Mutating a nanobody against LAGE3

The target is EKC/KEOPS complex subunit LAGE3 from Bufo, possibly a single domain of it: MMAAALQFQLHVPFPCSREAQIAHDSLSPDAEPRKGGVSKTLSVTDNVLHVQWRADEARILRVSVGSFLEHLSLVVQTMARFGPALPGPLTS

The starting nanobody, numbered sequentially and not by an antibody scheme: QVQLVESGGGLVQAGDSLRLSCAASGRTFSDYSMGWFRQALGKEREFVAVIFSIADATYYTDSVKGRFTISRDNAKNTVYLQMNSLKPEDTAVYYCARKANPGGGLELEESGYDYWGQGTQVTVSS

Here is the predicted structure of the unmutated complex.
């Protein structure tokens, strides 16, 4: 039997496409990790962030998805408090 | 003391659409992830979809991806399952369920849920 990659896909809606894009940029991996048997691809369509996993093992997938959800929670909380207008000076 | 009441089931033809609703009683509805399961005659109850409390992220079993959409309205304490392009193999009793622990988690098995509705029958004729 050929070892098939496990797949998992989340769909995360946002109030507008700008917020979906901000979340995409904040949650994107720094590099394409081929090590560890899991990869994650983010994309935005309209107001929806799509996250696609491919993993070699279910345990690795569950850890990666759980970690993503924790990071997503932090990003959403941050955007709710500071997203439209950050309280702080900008040099201009 | 959470009660879940499903509605919207019925008899339809293949290719039709149905929308199921699940009204939840009690407070803190928005703190919990909510799921849909289904049980066809003679089979074990199986996972269909979940909407996470975190950012309303969603996940679907492979057989319904692209056809079913789970959503929620926290103001109305209601979760929905929009079922498009229905097939005879979608025939089942559909159950709404609340995850046992607030917040995230990937417990997609029945044991991860602490409250269940009575179910609503969906029958899809060919």
């Amino acid at each position: 039997m050929m070892a098939a990659a496990l797949q998992f896909q989340l769909h995360v809606p946002f109030p507008c496409s700008r917020e979906a894009q901000i979340a995409h940029d904040s949650l994107s991996p720094d590099a394409e990790p081929r090590k560890g048997g899991v990869s994650k691809t983010l994309s935005v369509t309209d107001n929806v962030l799509h996250v696609q996993w491919r993993a070699d093992e279910a345990r690795i997938l569950r850890v990666s998805v759980g970690s993503f959800l924790e990071h997503l929670s932090l990003v959403v909380q941050t955007m709710a408090r500071f997203g439209p207008a950050l309280p702080g000076p900008l040099t201009s | 003391q959470v009660q879940l009441v499903e509605s919207g089931g019925g008899l339809v033809q293949a290719g039709d659409s149905l929308r199921l609703s699940c009204a939840a009683s009690g407070r803190t509805f928005s703190d919990y992830s909510m799921g849909w399961f289904r049980q066809a005659l003679g089979k074990e109850r199986e996972f269909v979809a979940v909407i996470f409390s975190i950012a309303d992220a969603t996940y679907y079993t492979d057989s319904v991806k692209g056809r079913f959409t789970i959503s929620r309205d926290n103001a109305k304490n209601t979760v929905y399952l929009q079922m498009n392009s229905l097939k005879p193999e979608d025939t089942a009793v559909y159950y709404c369920a609340r995850k046992a622990n607030p917040g995230g988690g990937l417990e997609l098995e029945e044991s991860g849920y602490d409250y269940w509705g009575q179910g609503t029958q969906v029958t899809v004729s060919s």

Every structure and every verdict on binding here is a prediction drawn from a modelled interface, not a measurement.

The first candidate carries Y59N in CDR2, and it ranks better than the starting design. The binder's Tyr59 rests against Phe8 on a target strand. Asn59 keeps that contact and adds a hydrogen bond to the backbone of the target's Gln9. A short amide suits exposed backbone, and this bond probably outweighs the contacts that the binder's Leu106 loses with target Arg62 and Val65. This candidate becomes the template, the design on which further mutations are made.

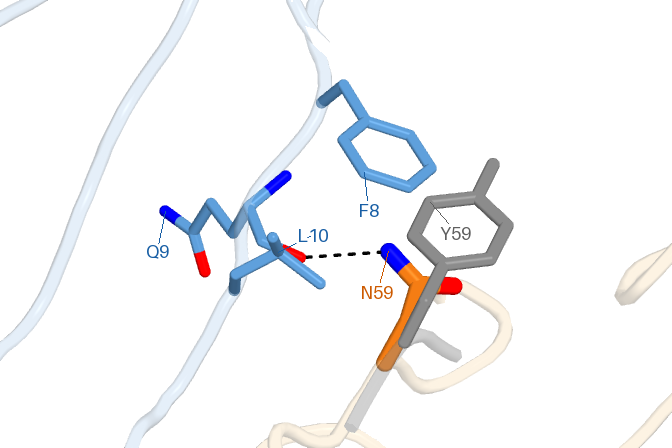
Y59N beside target Phe8, Gln9 and Leu10, with the old side chain in gray, the new one in orange and target residues in blue. Each close-up shows one of several predicted models, with close polar atoms joined by dashes; only those that persist from model to model count as bonds in the text.

I54H and T58K, made together in CDR2, rank far worse. In the template, Ile54 lies against Leu69, Leu72 and Ser73 on a target helix, while Thr58 hydrogen-bonds to the backbone of the target's His11. The candidate has no reliably modelled binding position. A polar histidine may be a poor partner for the leucines, but the lysine could also be responsible. The template stays.

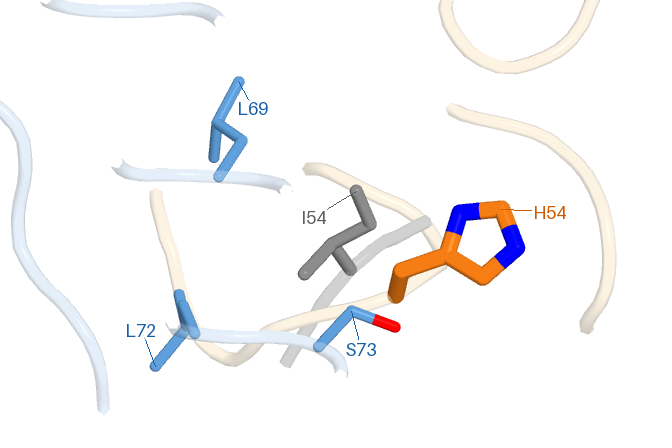
I54H overlaid on the template's pose, near target Leu69, Leu72 and Ser73.

With E107W in CDR3, the ranking is essentially unchanged. The binder's Glu107 has no consistent contact with the target, whereas Trp107 reaches Phe8 and Val65. An indole ring is a reasonable match for these nonpolar residues, and the contacts do not explain why it brings no gain. The mutation is not kept.

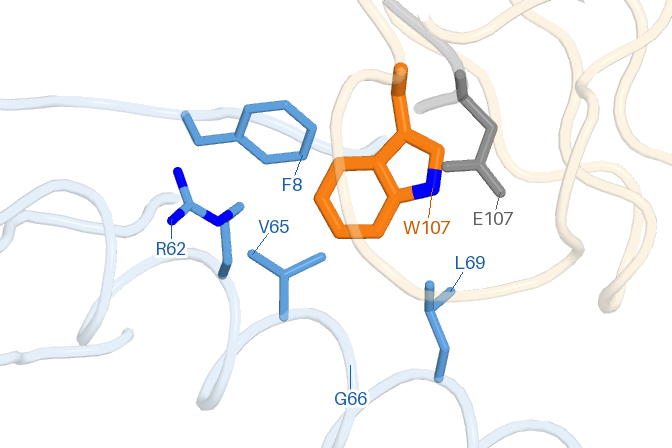
E107W with target Phe8, Arg62, Val65, Gly66 and Leu69.

F52V in CDR2 makes predicted affinity fall sharply. The template's Phe52 spans the target's strand and helix, touching Leu10 and Leu69. With valine there, the complex cannot be modelled with confidence. Valine is still hydrophobic, but it is probably too short to bridge the two leucines. Phe52 remains.

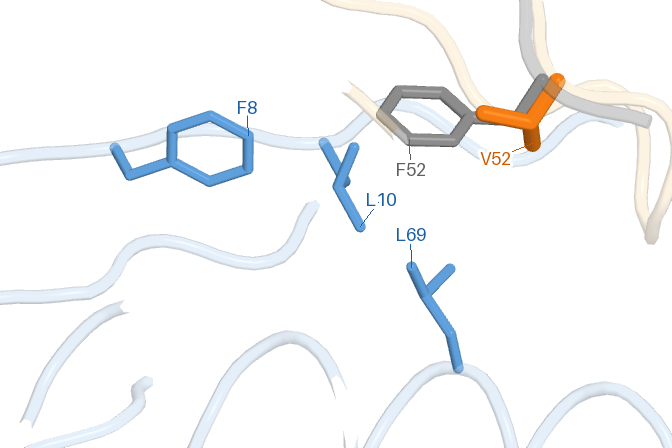
F52V overlaid on the template's pose, with target Phe8, Leu10 and Leu69.

The CDR2 pair A55Y and D56Y is predicted to destabilize the complex severely. In the template, Ala55 sits against the target's Leu72 and Asp56 against its Pro13. No dependable pose emerges for the candidate. Two adjacent aromatic rings may crowd a loop that already lies close to the target, though their effects cannot be separated. Both are dropped.

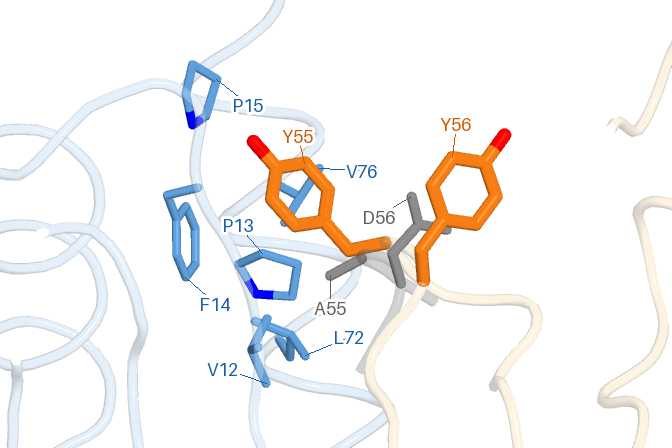
A55Y and D56Y among target Val12, Pro13, Phe14, Pro15, Leu72 and Val76.

D56P on its own also ranks far below the template. The binder's Asp56 only leans on target Pro13, yet replacing it leaves the binding position uncertain. Proline restricts the backbone and removes an amide hydrogen, so the cause may lie in the shape of CDR2 more than in that contact. Asp56 is retained.

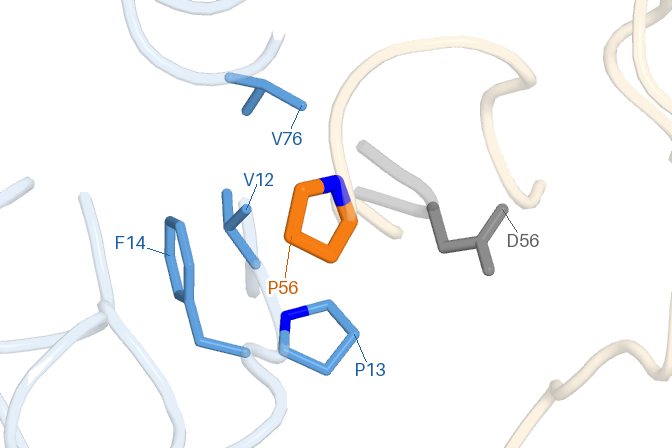
D56P overlaid on the template's pose, near target Val12, Pro13, Phe14 and Val76.

Combining A55V in CDR2 with L108V in CDR3 makes the modelled interaction much weaker. The template's Ala55 meets target Leu72 and its Leu108 meets target Phe8, but the candidate finds no convincing placement. A branched side chain may be too wide at 55, or valine too short at 108. Neither is adopted.

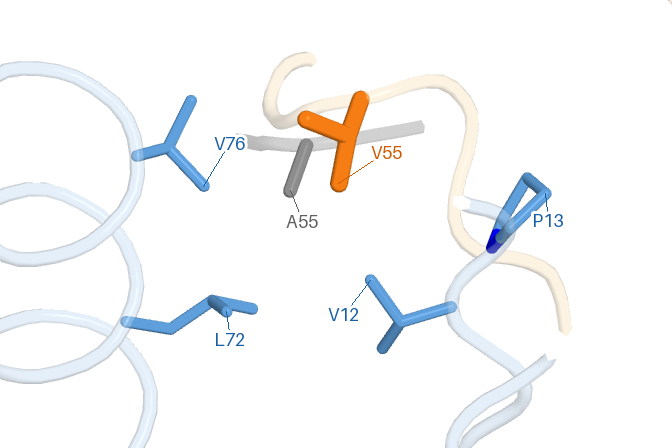
A55V with target Val12, Pro13, Leu72 and Val76.

A55G together with the reversion N59Y ranks far worse. These mutations remove the methyl group that touches target Leu72 and the amide that bonds to the Gln9 backbone. The resulting pose is unreliable, and this candidate alone cannot show which loss matters more. The template is unchanged.

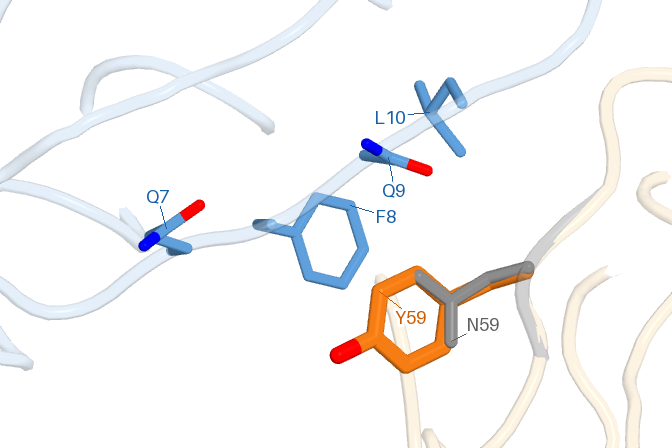
N59Y overlaid on the template's pose, beside target Gln7, Phe8, Gln9 and Leu10.

Predicted affinity drops steeply with I54F and D56N, both in CDR2. The template's Ile54 fits against target Leu69, Leu72 and Ser73, and Asp56 adjoins Pro13. Phenylalanine keeps the nonpolar character and asparagine keeps the size, yet no trustworthy complex results. The ring's shape or the lost charge could be responsible, and both mutations are set aside.

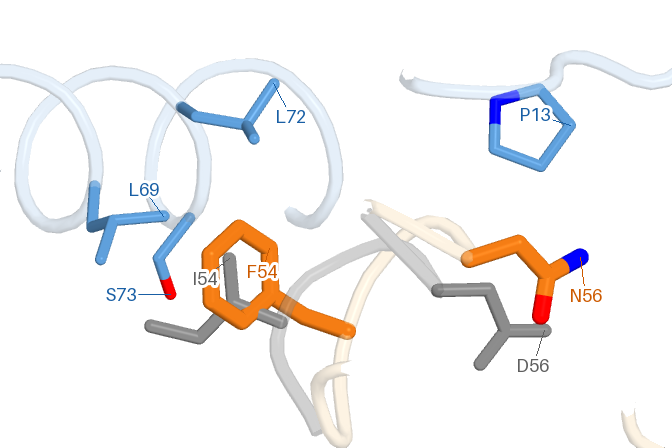
I54F and D56N overlaid on the template's pose, with target Pro13, Leu69, Leu72 and Ser73.

Tested alone, A55G ranks far worse than the template. Without the Ala55 methyl against the target's Leu72, the nanobody has no well-defined position on the target. Glycine gives up a hydrophobic contact and loosens the backbone, and either may unsettle CDR2. This mutation would be enough to account for the earlier result with N59Y. Ala55 stays.

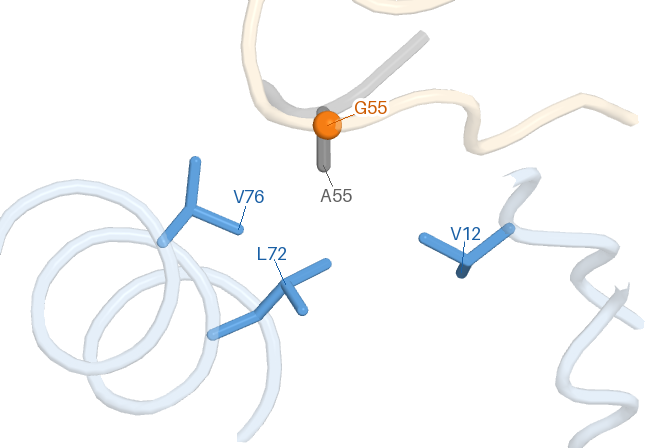
A55G overlaid on the template's pose, near target Val12, Leu72 and Val76.

When A55G is paired with A57G, the modelled interaction again gets much weaker and the pose is unresolved. Beyond the Ala55 contact with Leu72, this removes a binder methyl that only grazes target Leu10, His11 and Val12. Since A55G already has this effect by itself, little can be learned about Gly57. The pair is discarded.

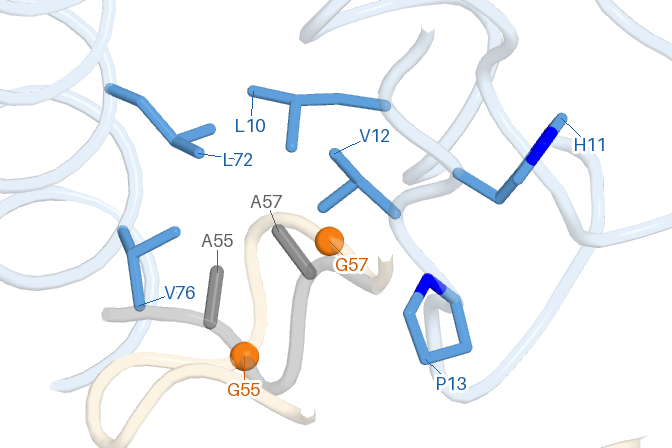
A55G and A57G overlaid on the template's pose, with target Leu10, His11, Val12, Pro13, Leu72 and Val76.

F52L and T58Y, made together in CDR2, raise predicted affinity by a large margin. Leu52 touches target Leu10 and Leu69 just as Phe52 does, so it apparently has the reach that valine lacks. Tyr58 preserves the backbone-to-backbone hydrogen bond with the target's His11 and lays its ring against His11 and Pro13, both good partners for an aromatic face.

Elsewhere, the binder's Leu106 gains contact with target Phe8, Leu61 and Arg62, while Asn59 leaves Phe8 and Tyr60 leaves His11. The added ring packing is a plausible source of the gain, but neither mutation is tested alone. Both enter the template.

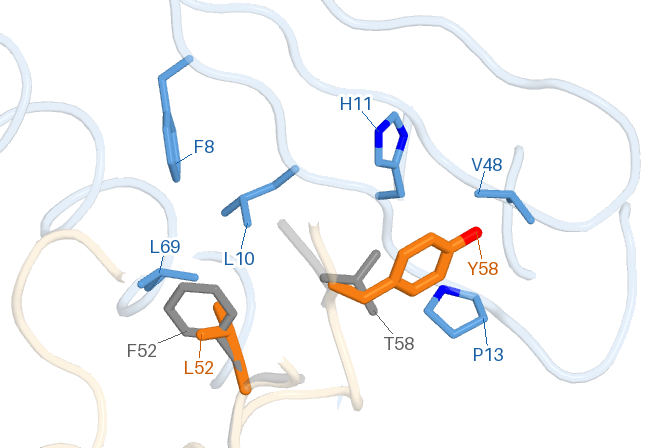
T58Y and F52L with target Phe8, Leu10, His11, Pro13, Val48 and Leu69.

I54Y in CDR2 with L108Y in CDR3 ranks far worse than this new template. The mutations replace the aliphatic side chains that meet the target helix at Leu69, Leu72 and Ser73 and the target strand at Phe8. The binding position becomes uncertain. Every candidate that puts a ring at 54 has lost heavily, which suggests a shape preference, although each carries a second mutation. The template holds.

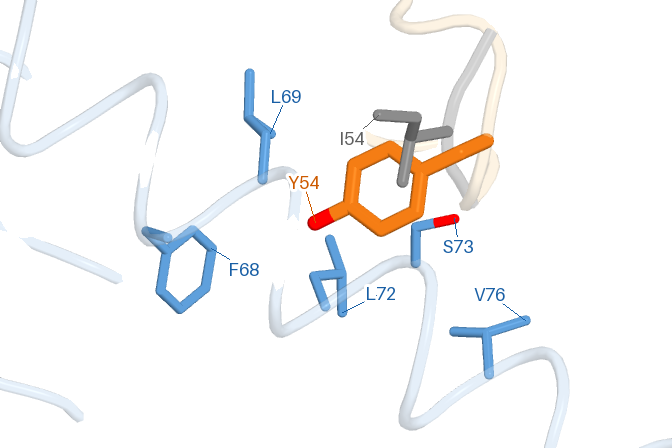
I54Y overlaid on the template's pose, near target Phe68, Leu69, Leu72, Ser73 and Val76.

The CDR3 mutations K99A and E107W are predicted to stabilize the complex. Binder position 99 has no lasting target contact as either lysine or alanine. Glu107 only brushes target Phe8, whereas Trp107 covers Phe8, Val65 and now Leu69 as well. Because E107W made no difference in the earlier template, its usefulness may depend on K99A or on the intervening CDR2 changes; K99A might also help indirectly on its own. Both are carried forward.

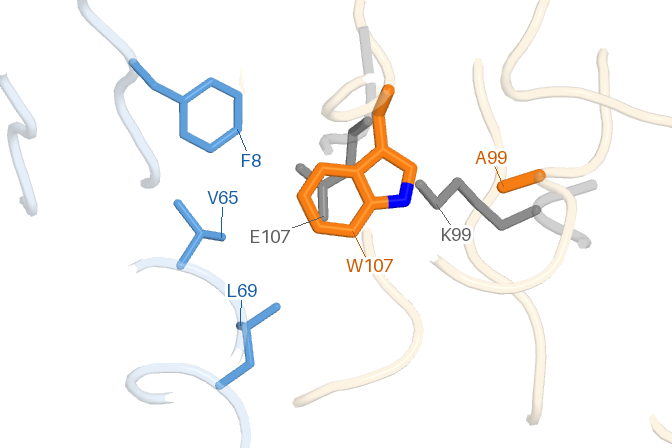
E107W and K99A, shown with target Phe8, Val65 and Leu69.

D56W in CDR2 plus L108Y in CDR3 sends predicted affinity far down. Where Asp56 skims the target's His11 and Pro13, Trp56 lies against Pro13, Phe14 and Pro15. Tyr108 keeps the Phe8 contact of Leu108 and adds Arg62 and Val65.

However, the nanobody shifts. Its Ala57 gains target Val12, but Ala55 leaves Leu72, Leu106 leaves Phe8, and Asn59 loses its bond to Gln9. The bulky residues seem to win their contacts at the expense of more valuable ones, and neither is kept.

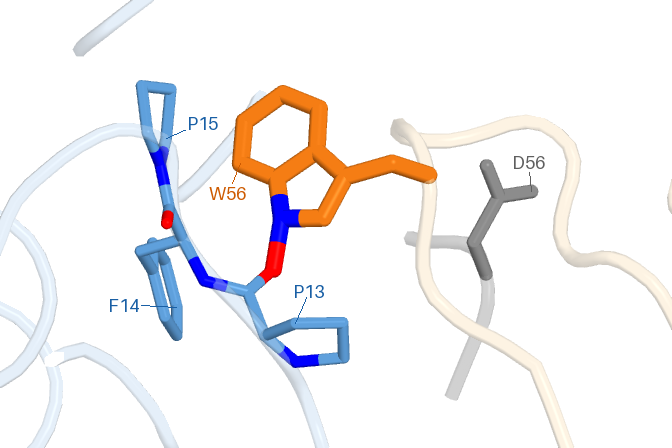
D56W beside target Pro13, Phe14 and Pro15.

A57Q in CDR2 ranks far below the template. The binder's Ala57 makes only glancing contact with target His11, Val12 and Pro13, and with glutamine the model settles on no credible pose. A longer, polar side chain probably has no room so close to the strand. Ala57 remains.

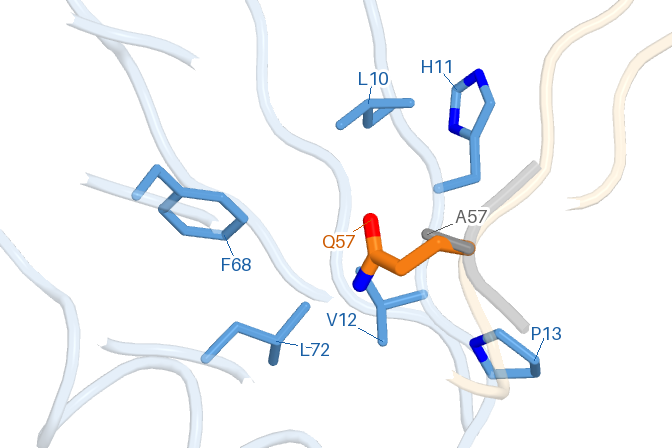
A57Q overlaid on the template's pose, among target Leu10, His11, Val12, Pro13, Phe68 and Leu72.

With N59V, the modelled interaction gets much weaker. Val59 touches target Phe8 and Leu10, but its side chain cannot make the hydrogen bond that Asn59 forms with the Gln9 backbone. The pose moves, separating binder Leu52 from Leu10, Ala55 from Leu72 and Leu106 from Leu61. Asparagine outranks both tyrosine and valine here, which suggests that its bond helps keep the nanobody in register. Asn59 is kept.

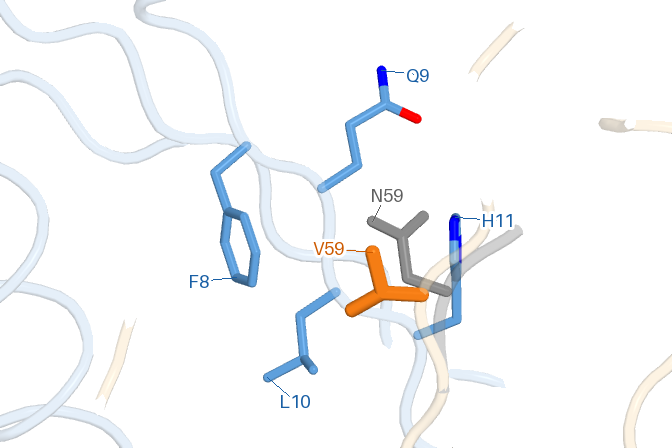
N59V with target Phe8, Gln9, Leu10 and His11.

W107L in CDR3 ranks worse. Trp107 spreads over target Phe8, Val65 and Leu69, while Leu107 holds no consistent contact. In this template, hydrophobicity alone appears insufficient, and the patch seems to need the indole's reach and breadth. The template keeps Trp107.

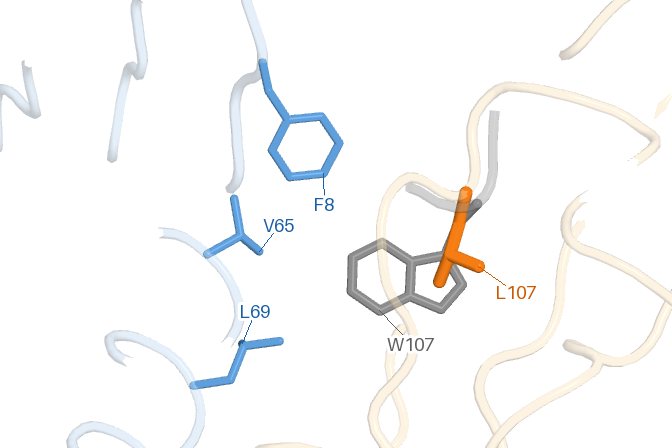
W107L near target Phe8, Val65 and Leu69.

The best design overall carries F52L, T58Y, Y59N, K99A and E107W. It ranks far better than the start and has a confidently predicted interface: QVQLVESGGGLVQAGDSLRLSCAASGRTFSDYSMGWFRQALGKEREFVAVILSIADAYNYTDSVKGRFTISRDNAKNTVYLQMNSLKPEDTAVYYCARAANPGGGLWLEESGYDYWGQGTQVTVSS

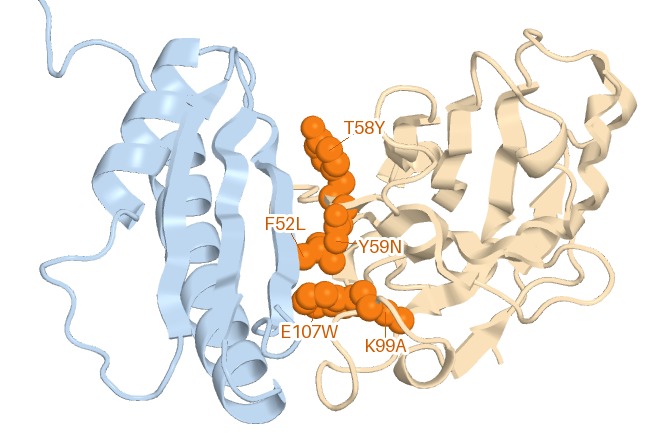
The final complex, with the target in pale blue, the binder in pale orange and the side chains that differ from the start as orange spheres.

For this target, the predictions favor a binder that covers the nonpolar surface between the Phe8 to Pro13 strand and the neighboring helix while hydrogen-bonding to the strand. In CDR2, that means leucine or phenylalanine at 52 to bridge target Leu10 and Leu69, isoleucine at 54 against the helix, and small alanines at 55 and 57. The best design also has Tyr58 pairing with the His11 backbone and covering His11 and Pro13, Asn59 bonding to the Gln9 backbone, and framework Lys65 bonding to Gln9.

In CDR3, the predictions favor a hydrophobic cluster around target Phe8. Binder Leu106 extends to Leu61, Arg62 and Val65, Trp107 extends to Val65 and Leu69, and Leu108 touches Phe8 itself. The tryptophan's advantage appears only in designs that also carry Leu52, Tyr58 and Ala99.

The predictions argue against valine at 52 or 59, glycine at 55, proline at 56, glutamine at 57 and leucine at 107. Bulkier residues at 54 to 56 and replacements for Leu108 are also disfavored, though that evidence comes from paired mutations. Extra contacts are not expected to help if they pull CDR2 away from the strand and helix.